Substitutions in a minibinder against archaeal ribosomal protein eL30

The target is the archaeal large ribosomal subunit protein eL30.

Target sequence: MAKKKTAESESLTLSKAIRMAVDSGKVEFGSRAAVKRSLLGKSKLIVLSSNCPSLTKNSIEKFCKLSSVPILDFDGSSLELGSVCGKPFPVSALCINEAGNSTILSFAKKTQ

Starting binder sequence: GSEDYASLRKEVKEFVEQYKNLLDVDVDVEKMVEFIMKYIEEGSEKSKEELMILALMKYMKMYEAAKENQ

Predicted structure:
């Protein structure tokens, strides 16, 4: 039974949702884009790697709280997030501006 | 007093320059500082830190809107 693997199953599902958003939606990579999008409130979801630099992460958190943009903490390094996105470079922050065919936006409501 | 104002203005200027560099935008630092200082003075019930962030966000939204209407 896969019930005991719910956290691992959600991690695999999250990775697939991220990749689908990259492939079928509109996304931007990088901390500068994420800071700008969170500041303007012009993104649907900001995804942060576990090793996102603290200045960048703290800024995004403050902006997102006030702009009502959800944040999703990816349980992996920027190298792992880049791999999930299908990119040969590390991704410390990812802006989901349009979800496309992905279910990525449903994950924003599960972090409590 | 006047030392409190000068200290706050210095803090706000450092804040503005930090985000100018982080966002790589060509904003007029002195105009932005003046905007934020006024926003803090007019604010109530919120912390200085929250007011600075809200003022930054408002200024940048106006800045971006002005660029789009060029």
């Amino acid at each position: 039974m896969a019930k005991k693997k719910t956290a691992e199953s959600e991690s695999l599902t999250l990775s697939k949702a991220i990749r689908m958003a990259v492939d079928s939606g509109k996304v931007e990579f990088g901390s500068r884009a994420a800071v700008k999008r969170s500041l303007l409130g012009k993104s649907k979801l900001i995804v942060l790697s576990s090793n996102c630099p603290s200045l960048t992460k703290n800024s995004i958190e403050k902006f997102c709280k006030l702009s009502s943009v959800p944040i999703l903490d990816f349980d992996g390094s920027s190298l792992e997030l880049g791999s999930v996105c299908g990119k040969p470079f590390p991704v410390s922050a990812l802006c989901i501006n349009e979800a496309g065919n992905s279910t990525i936006l449903s994950f924003a409501k599960k972090t409590q | 007093g006047s030392e409190d104002y000068a200290s706050l203005r210095k803090e706000v200027k450092e804040f503005v320059e930090q985000y100018k560099n982080l966002l790589d935008v060509d904003v007029d630092v002195e105009k932005m500082v003046e905007f934020i200082m006024k926003y803090i003075e007019e604010g109530s019930e919120k912390s200085k830190e929250e007011l600075m962030i809200l003022a930054l966000m408002k200024y940048m939204k106006m800045y971006e809107a002005a660029k789009e209407n060029q």

All structures and effects here are computed rather than measured, with each effect coming from a comparison of predicted interfaces.

p.Leu22Phe + p.Leu23Met + p.Asp24Glu: predicted binding holds steady versus the starting design, which remains the baseline. On binder helix 1, Phe22 and Met23 keep the leucines' contacts with target Val35 and also reach target Arg32. In the adjoining loop, Glu24 preserves the salt bridge to that arginine. Binder Tyr19, however, leaves target Ser59 and Phe63 for Leu39, which may cancel any benefit from the added packing.

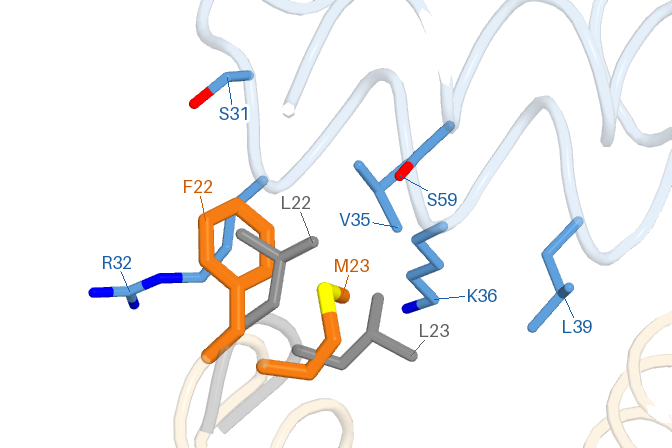
Binder p.Leu23Met and p.Leu22Phe near target Arg32, Val35 and Lys36, with old side chains in gray, new ones in orange and target residues in blue. Here and below, any dashes link polar atoms that lie close in one sampled model; the text goes by what most predictions agree on, which may be fewer bonds.

In this model, p.Asp24Glu + p.Met57Leu appears to leave the binder worse at binding the target. Binder Glu24 again pairs with target Arg32. On binder helix 3, Met57 spans target Leu39, Phe63 and Leu66, whereas the shorter, branched leucine meets only Leu39 and Leu40. Since Glu24 is tolerated in the previous mutant, the lost reach at position 57 is the likelier cause.

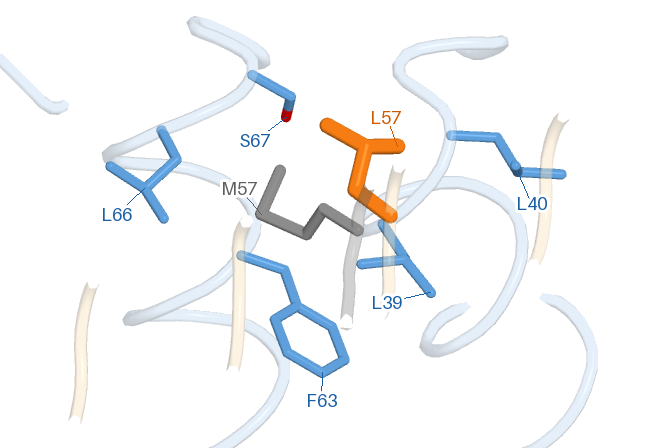
Binder p.Met57Leu with target Leu39, Leu40, Phe63 and Leu66.

The predicted effect of p.Leu23Glu + p.Met57Asp on binding is strongly negative. The mutant cannot be placed reliably on the target, so its contacts are unknown. In the baseline, binder Leu23 rests against target Val35 and Lys36, and binder Met57 covers a hydrophobic patch. Burying carboxylates there would probably be costly, though the two substitutions cannot be judged separately.

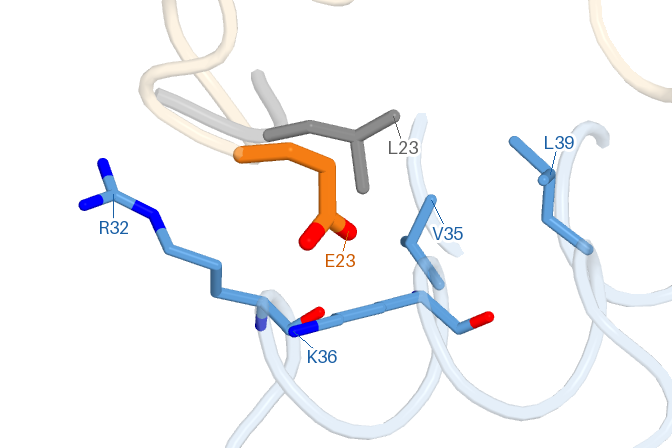
Binder p.Leu23Glu, overlaid on the baseline pose, with target Arg32, Val35, Lys36 and Leu39.

Here is the call for p.Ile53Thr + p.Glu64Met: predicted binding is up. On binder helix 3, the smaller Thr53 keeps target Phe63 and Leu66 but lets go of Lys62. Binder Met64 trades a salt bridge to target Lys36 for packing against that lysine, and still meets Leu40. A flexible nonpolar side chain may suit the leucine and the lysine's hydrocarbon stem, but either substitution could supply the gain. Both are carried into the new baseline.

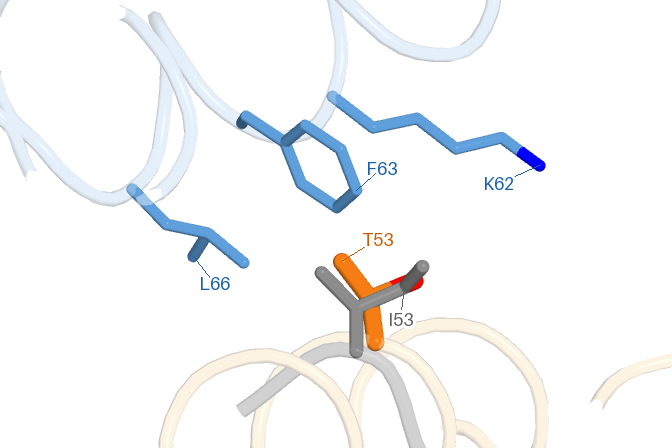
Binder p.Ile53Thr with target Lys62, Phe63 and Leu66.

The binder is altered by p.Leu22Glu + p.Ser44Thr. Its modelled grip stays about as it was, and the baseline stands. Binder Glu22 loses target Leu55, keeps Val35 and adds a backbone hydrogen bond to Arg32, perhaps an even exchange. Binder loop position 44 makes no lasting contact as either serine or threonine.

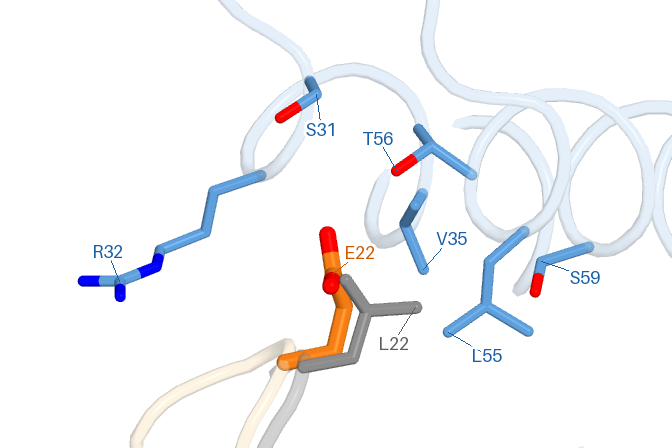
Binder p.Leu22Glu with target Arg32, Val35 and Leu55.

p.Tyr19His + p.Met64Gln renders the binder much less potent in predicted binding. Binder His19 retains the tyrosine's hydrogen bond to target Ser59 and its contact with Phe63, but no longer packs against the serine. The polar Gln64 only grazes target Lys36 and Leu40, and binder Leu56 and Met57 both come away from target Phe63. Thinner nonpolar packing plausibly explains the drop, with either substitution a possible source.

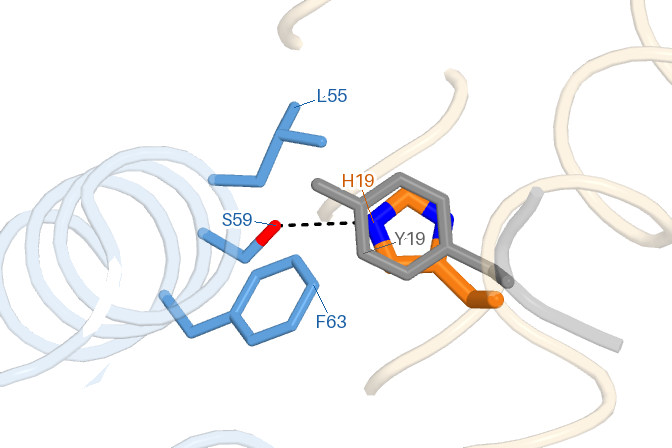
Binder p.Tyr19His with target Leu55, Ser59 and Phe63.

p.Leu22Glu + p.Lys46Tyr + p.Leu56Phe: computed binding holds steady versus the baseline, which is retained. Binder Glu22 again keeps target Val35 and loses Leu55. On binder helix 3, Phe56 lies against target Phe63 as leucine does, while loop residue Tyr46 stays out of the interface. Binder Asp24 loses its salt bridge to target Arg32 without an evident net cost, suggesting that this pair is dispensable here.

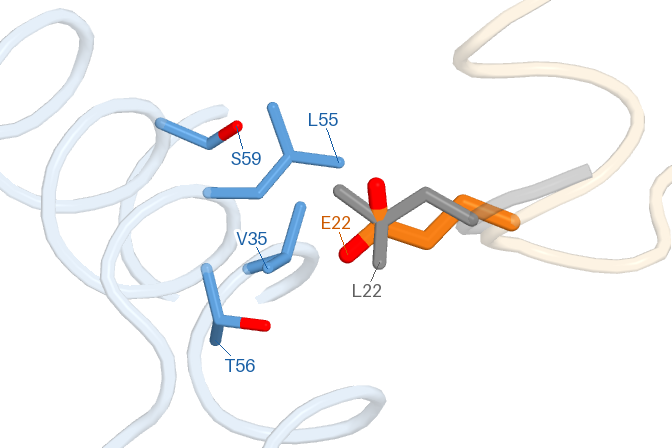
Binder p.Leu22Glu with target Val35, Leu55, Thr56 and Ser59.

In this model, p.Asp24Trp + p.Met57Ile appears to weaken binding. Binder Trp24 leans on target Arg32 but cannot form a salt bridge. Binder Ile57 holds target Phe63 and Leu66 and loses Leu39, the opposite side of the patch from the one leucine gives up. Neither branched residue seems to match methionine's span, although the lost charge may also contribute.

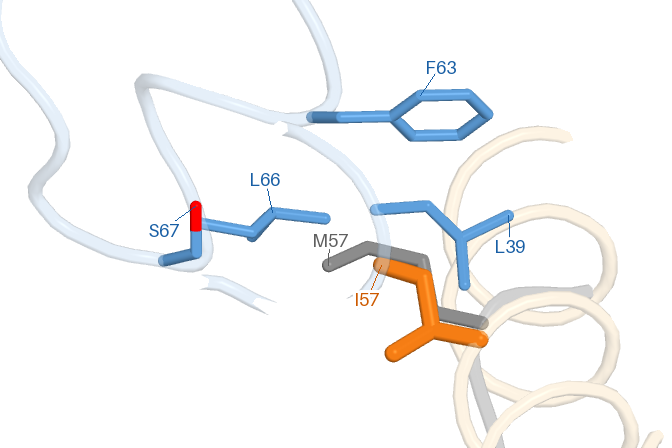
Binder p.Met57Ile with target Leu39, Phe63 and Leu66.

The expected effect of p.Gln18Phe + p.Leu22Met + p.Thr53Val on binding is neutral, so none is carried forward. On binder helix 1, Phe18 settles against target Leu55, which glutamine only brushes, while Met22 leaves that leucine and gains a backbone hydrogen bond to target Arg32. Binder Val53 contacts target Phe63 and Leu66 just as the similarly sized threonine does, so the hydroxyl is probably not essential.

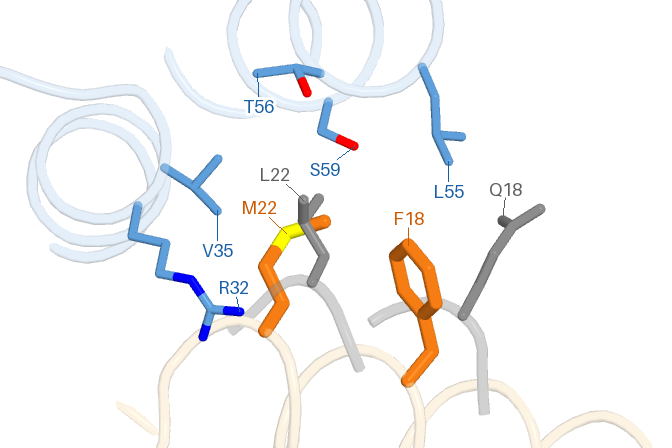
Binder p.Leu22Met and p.Gln18Phe with target Arg32, Val35 and Leu55.

For p.Tyr19Thr + p.Leu22Gly + p.Glu49Lys, the call is that predicted binding is down. Binder Thr19 loses target Ser59 and Phe63 and merely skims Leu39. Binder Gly22 makes a backbone hydrogen bond to target Arg32 but has no side chain to cover Val35 or Leu55. Position 49 on binder helix 3 has no stable contact before or after, so the stripped-down helix 1 is the likelier problem.

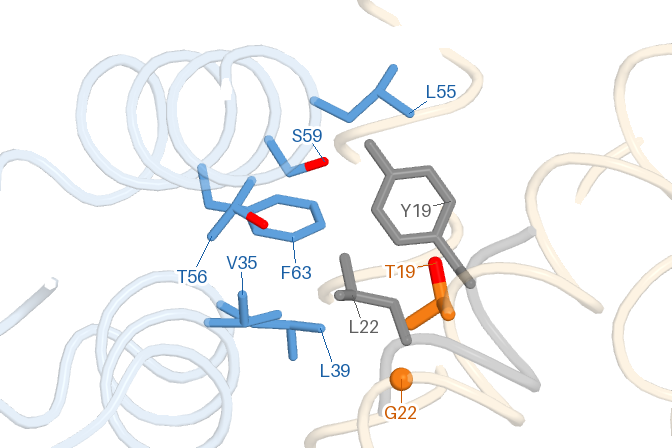
Binder p.Leu22Gly and p.Tyr19Thr with target Val35, Leu55, Ser59 and Phe63.

The binder is altered by p.Gln18Asn + p.Tyr19Trp. Its predicted grip is thereby greatly loosened. Binder Asn18 gives up a marginal contact with target Leu55. Binder Trp19 still lies against target Ser59 and Phe63 but lacks the hydrogen bond to the serine. The bulky indole may be unable to put a polar group where this site needs one.

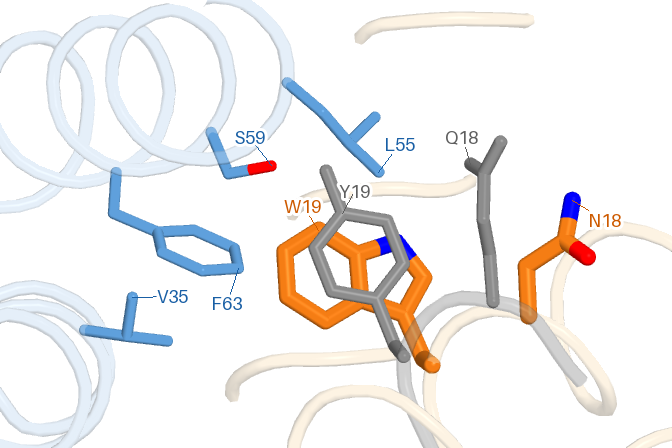
Binder p.Tyr19Trp and p.Gln18Asn with target Leu55, Ser59 and Phe63.

p.Gln18Leu + p.Leu22Ser + p.Glu50Asp is predicted to render the binder less potent at binding the target. Binder Leu18 finds no steady partner, and Ser22 exchanges packing with target Val35 and Leu55 for a backbone hydrogen bond to Arg32. On binder helix 3, Asp50 forms a salt bridge to target Lys62 in place of glutamate's contact with Leu66. The new polar links apparently do not repay the lost packing.

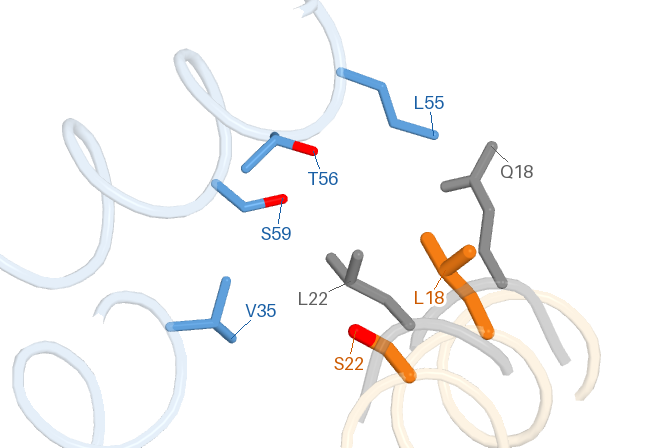
Binder p.Leu22Ser and p.Gln18Leu with target Val35, Leu55 and Thr56.

p.Tyr19Arg + p.Leu22His + p.Leu23Ile: modelled binding deteriorates sharply versus the baseline. No trustworthy arrangement of the complex emerges, so new contacts cannot explain the result. The substitutions replace the helix 1 side chains that meet target Val35, Lys36, Leu55, Ser59 and Phe63 all at once, and no single one can be blamed.

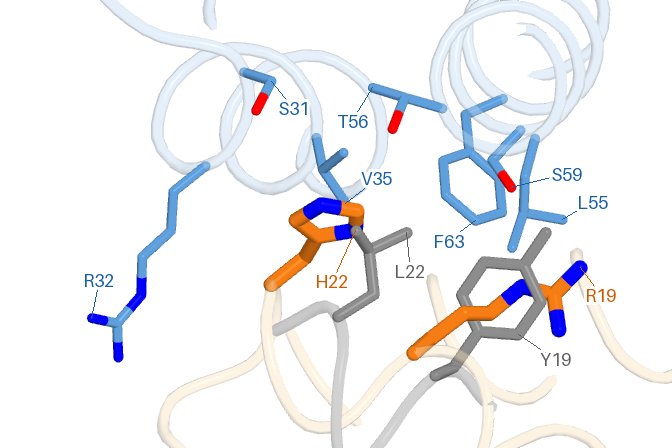
Binder p.Leu22His and p.Tyr19Arg, overlaid on the baseline pose, with target Val35, Leu55, Ser59 and Phe63.

In this model, p.Leu56Met + p.Met60Ile + p.Lys61Trp appears to leave the binder far worse at binding. Along binder helix 3, Met56 keeps target Phe63 and Ile60 keeps target Leu39. Trp61 meets only target Leu40, where lysine lies across both Leu39 and Leu40, and binder Met64 loses its own contact with Leu40. The indole may crowd the methionine out, though these modest changes do not fully explain so large a drop.

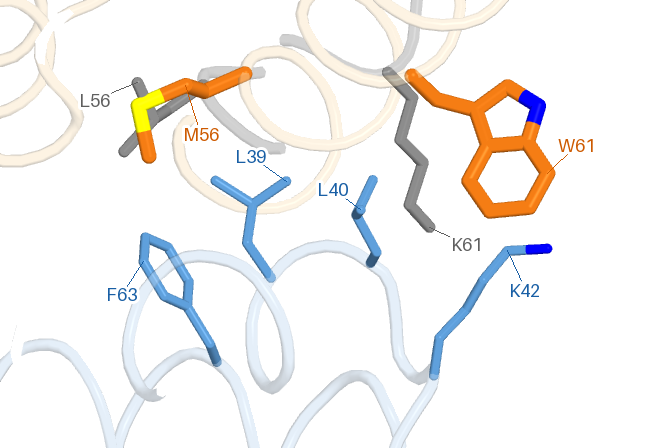
Binder p.Lys61Trp and p.Leu56Met with target Leu39, Leu40 and Phe63.

The computed effect of p.Tyr19Trp + p.Met64Lys on binding is strongly negative. Binder Trp19 adds a contact with target Val35 but again makes no hydrogen bond to Ser59. Binder Lys64 keeps target Leu40 and parts from Lys36, possibly through repulsion between like charges. Both Trp19 mutants fare poorly, which casts suspicion on tryptophan and leaves the lysine's share uncertain.

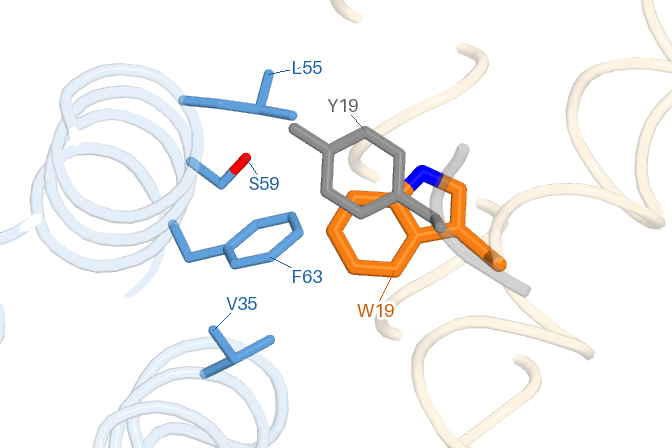
Binder p.Tyr19Trp with target Val35, Ser59 and Phe63.

Here is the call for p.Leu22Ile + p.Glu42Lys + p.Thr53Ile: expected binding is down. Binder Ile22 keeps target Val35, loses Leu55 and gains the backbone hydrogen bond to Arg32, a pattern also seen in neutral mutants. Position 42 on binder helix 2 has no steady contact. The restored Ile53 regains target Lys62, so contacts alone do not explain the decline. A smaller residue may fit position 53 better, or isoleucine may sit awkwardly at 22.

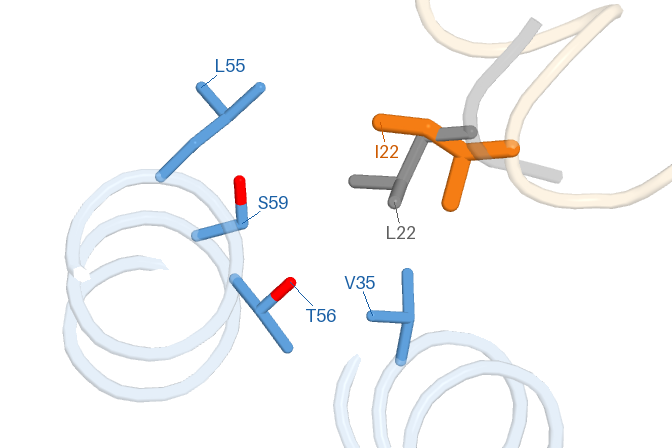
Binder p.Leu22Ile with target Val35, Leu55 and Thr56.

The binder is altered by p.Gln18Glu + p.Leu56Ala. Its modelled grip becomes much looser. Binder Glu18, like glutamine, hardly reaches target Leu55, and binder Leu22 slips off that residue. Binder Ala56 loses leucine's contact with target Phe63. Uncovering this aromatic ring is a plausible cause, although an effect of the new charge at 18 is not excluded.

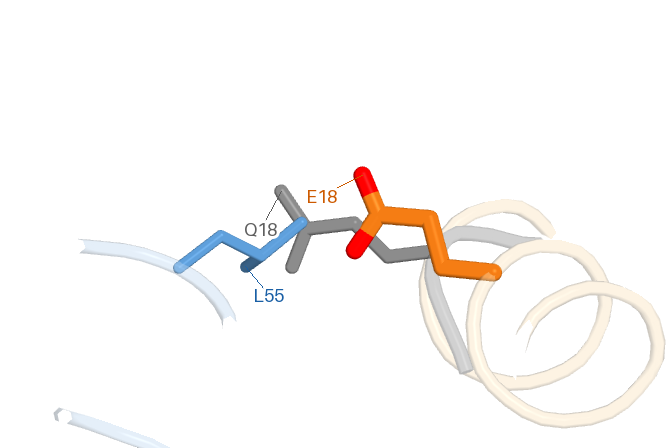
Binder p.Gln18Glu with target Leu55.

p.Tyr19Asp + p.Lys31Glu + p.Tyr39Lys renders the binder much more potent in predicted binding. Binder Asp19 keeps the hydrogen bond to target Ser59 and the contact with Phe63, and adds a salt bridge to Lys62. Binder Thr53 now meets that lysine too, and binder Leu22 moves from target Val35 and Leu55 to Thr56. A carboxylate serving both the serine and the lysine is the most direct explanation. Binder Glu31 and Lys39, on helix 2, make no lasting target contact but could help indirectly. All three substitutions enter the baseline.

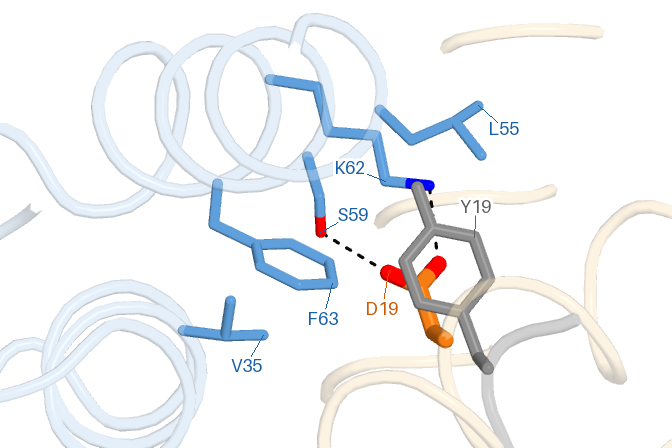
Binder p.Tyr19Asp with target Ser59, Lys62 and Phe63.

p.Gln18Phe + p.Asp19Gln + p.Met32Ala: predicted binding deteriorates versus the new baseline. The uncharged binder Gln19 keeps target Ser59 and Phe63 but loses the salt bridge to Lys62, which pairs with binder Glu49 instead. Binder Phe18 gains packing against target Leu55, and position 32 on binder helix 2 stays outside the interface. The result supports a role for the charge at 19, though shortening Met32 could also affect the binder's fold.

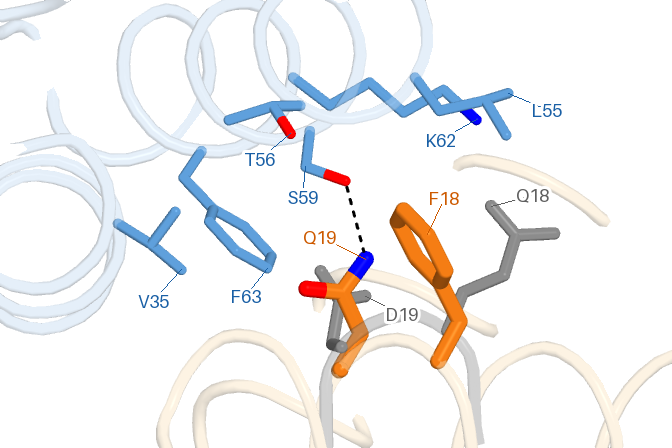
Binder p.Asp19Gln and p.Gln18Phe with target Leu55, Ser59, Lys62 and Phe63.

The best design overall carries p.Tyr19Asp + p.Lys31Glu + p.Tyr39Lys + p.Ile53Thr + p.Glu64Met. It is predicted to bind far better than the starting design, and its interface is modelled with confidence.

Final binder sequence: GSEDYASLRKEVKEFVEQDKNLLDVDVDVEEMVEFIMKKIEEGSEKSKEELMTLALMKYMKMYMAAKENQ

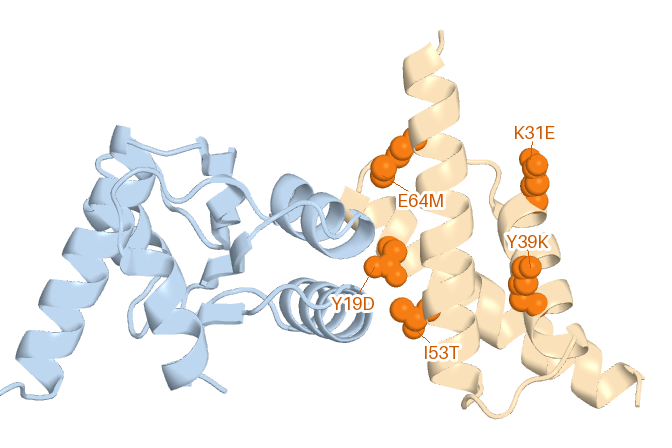
The whole final complex, with the target in pale blue, the binder in pale orange and side chains that differ from the start as orange spheres.

The predictions favor a binder that covers the target's helical patch of Leu39, Leu40, Phe63 and Leu66 with a largely nonpolar face. On binder helix 3, that means a long, unbranched methionine at 57, a sizeable hydrophobe such as leucine or phenylalanine at 56, and probably a compact threonine or valine at 53. Binder Glu50 and Leu54 flank target Leu66, while binder Met60, Lys61 and Met64 lay flexible chains over target Leu39, Leu40 and Lys36.

On binder helix 1, they favor aspartate at 19, hydrogen bonded to target Ser59 and paired with Lys62, which binder Phe15 also touches. Leucine or methionine at binder position 23 suits target Val35 and Lys36. Binder position 22 accepts leucine, phenylalanine, methionine or glutamate, and an acidic residue at 24 complements target Arg32 without appearing essential.

Because every mutant combines substitutions, the things to avoid are inferences. In the binder, the predictions disfavor tryptophan or other residues at 19 that forfeit the hydrogen bond, and that bond alone does not appear to be enough with histidine or glutamine. They also disfavor very small residues at 22 or 56, branched or acidic residues at 57, a bulky aromatic at 61, and polar or charged replacements for Met64.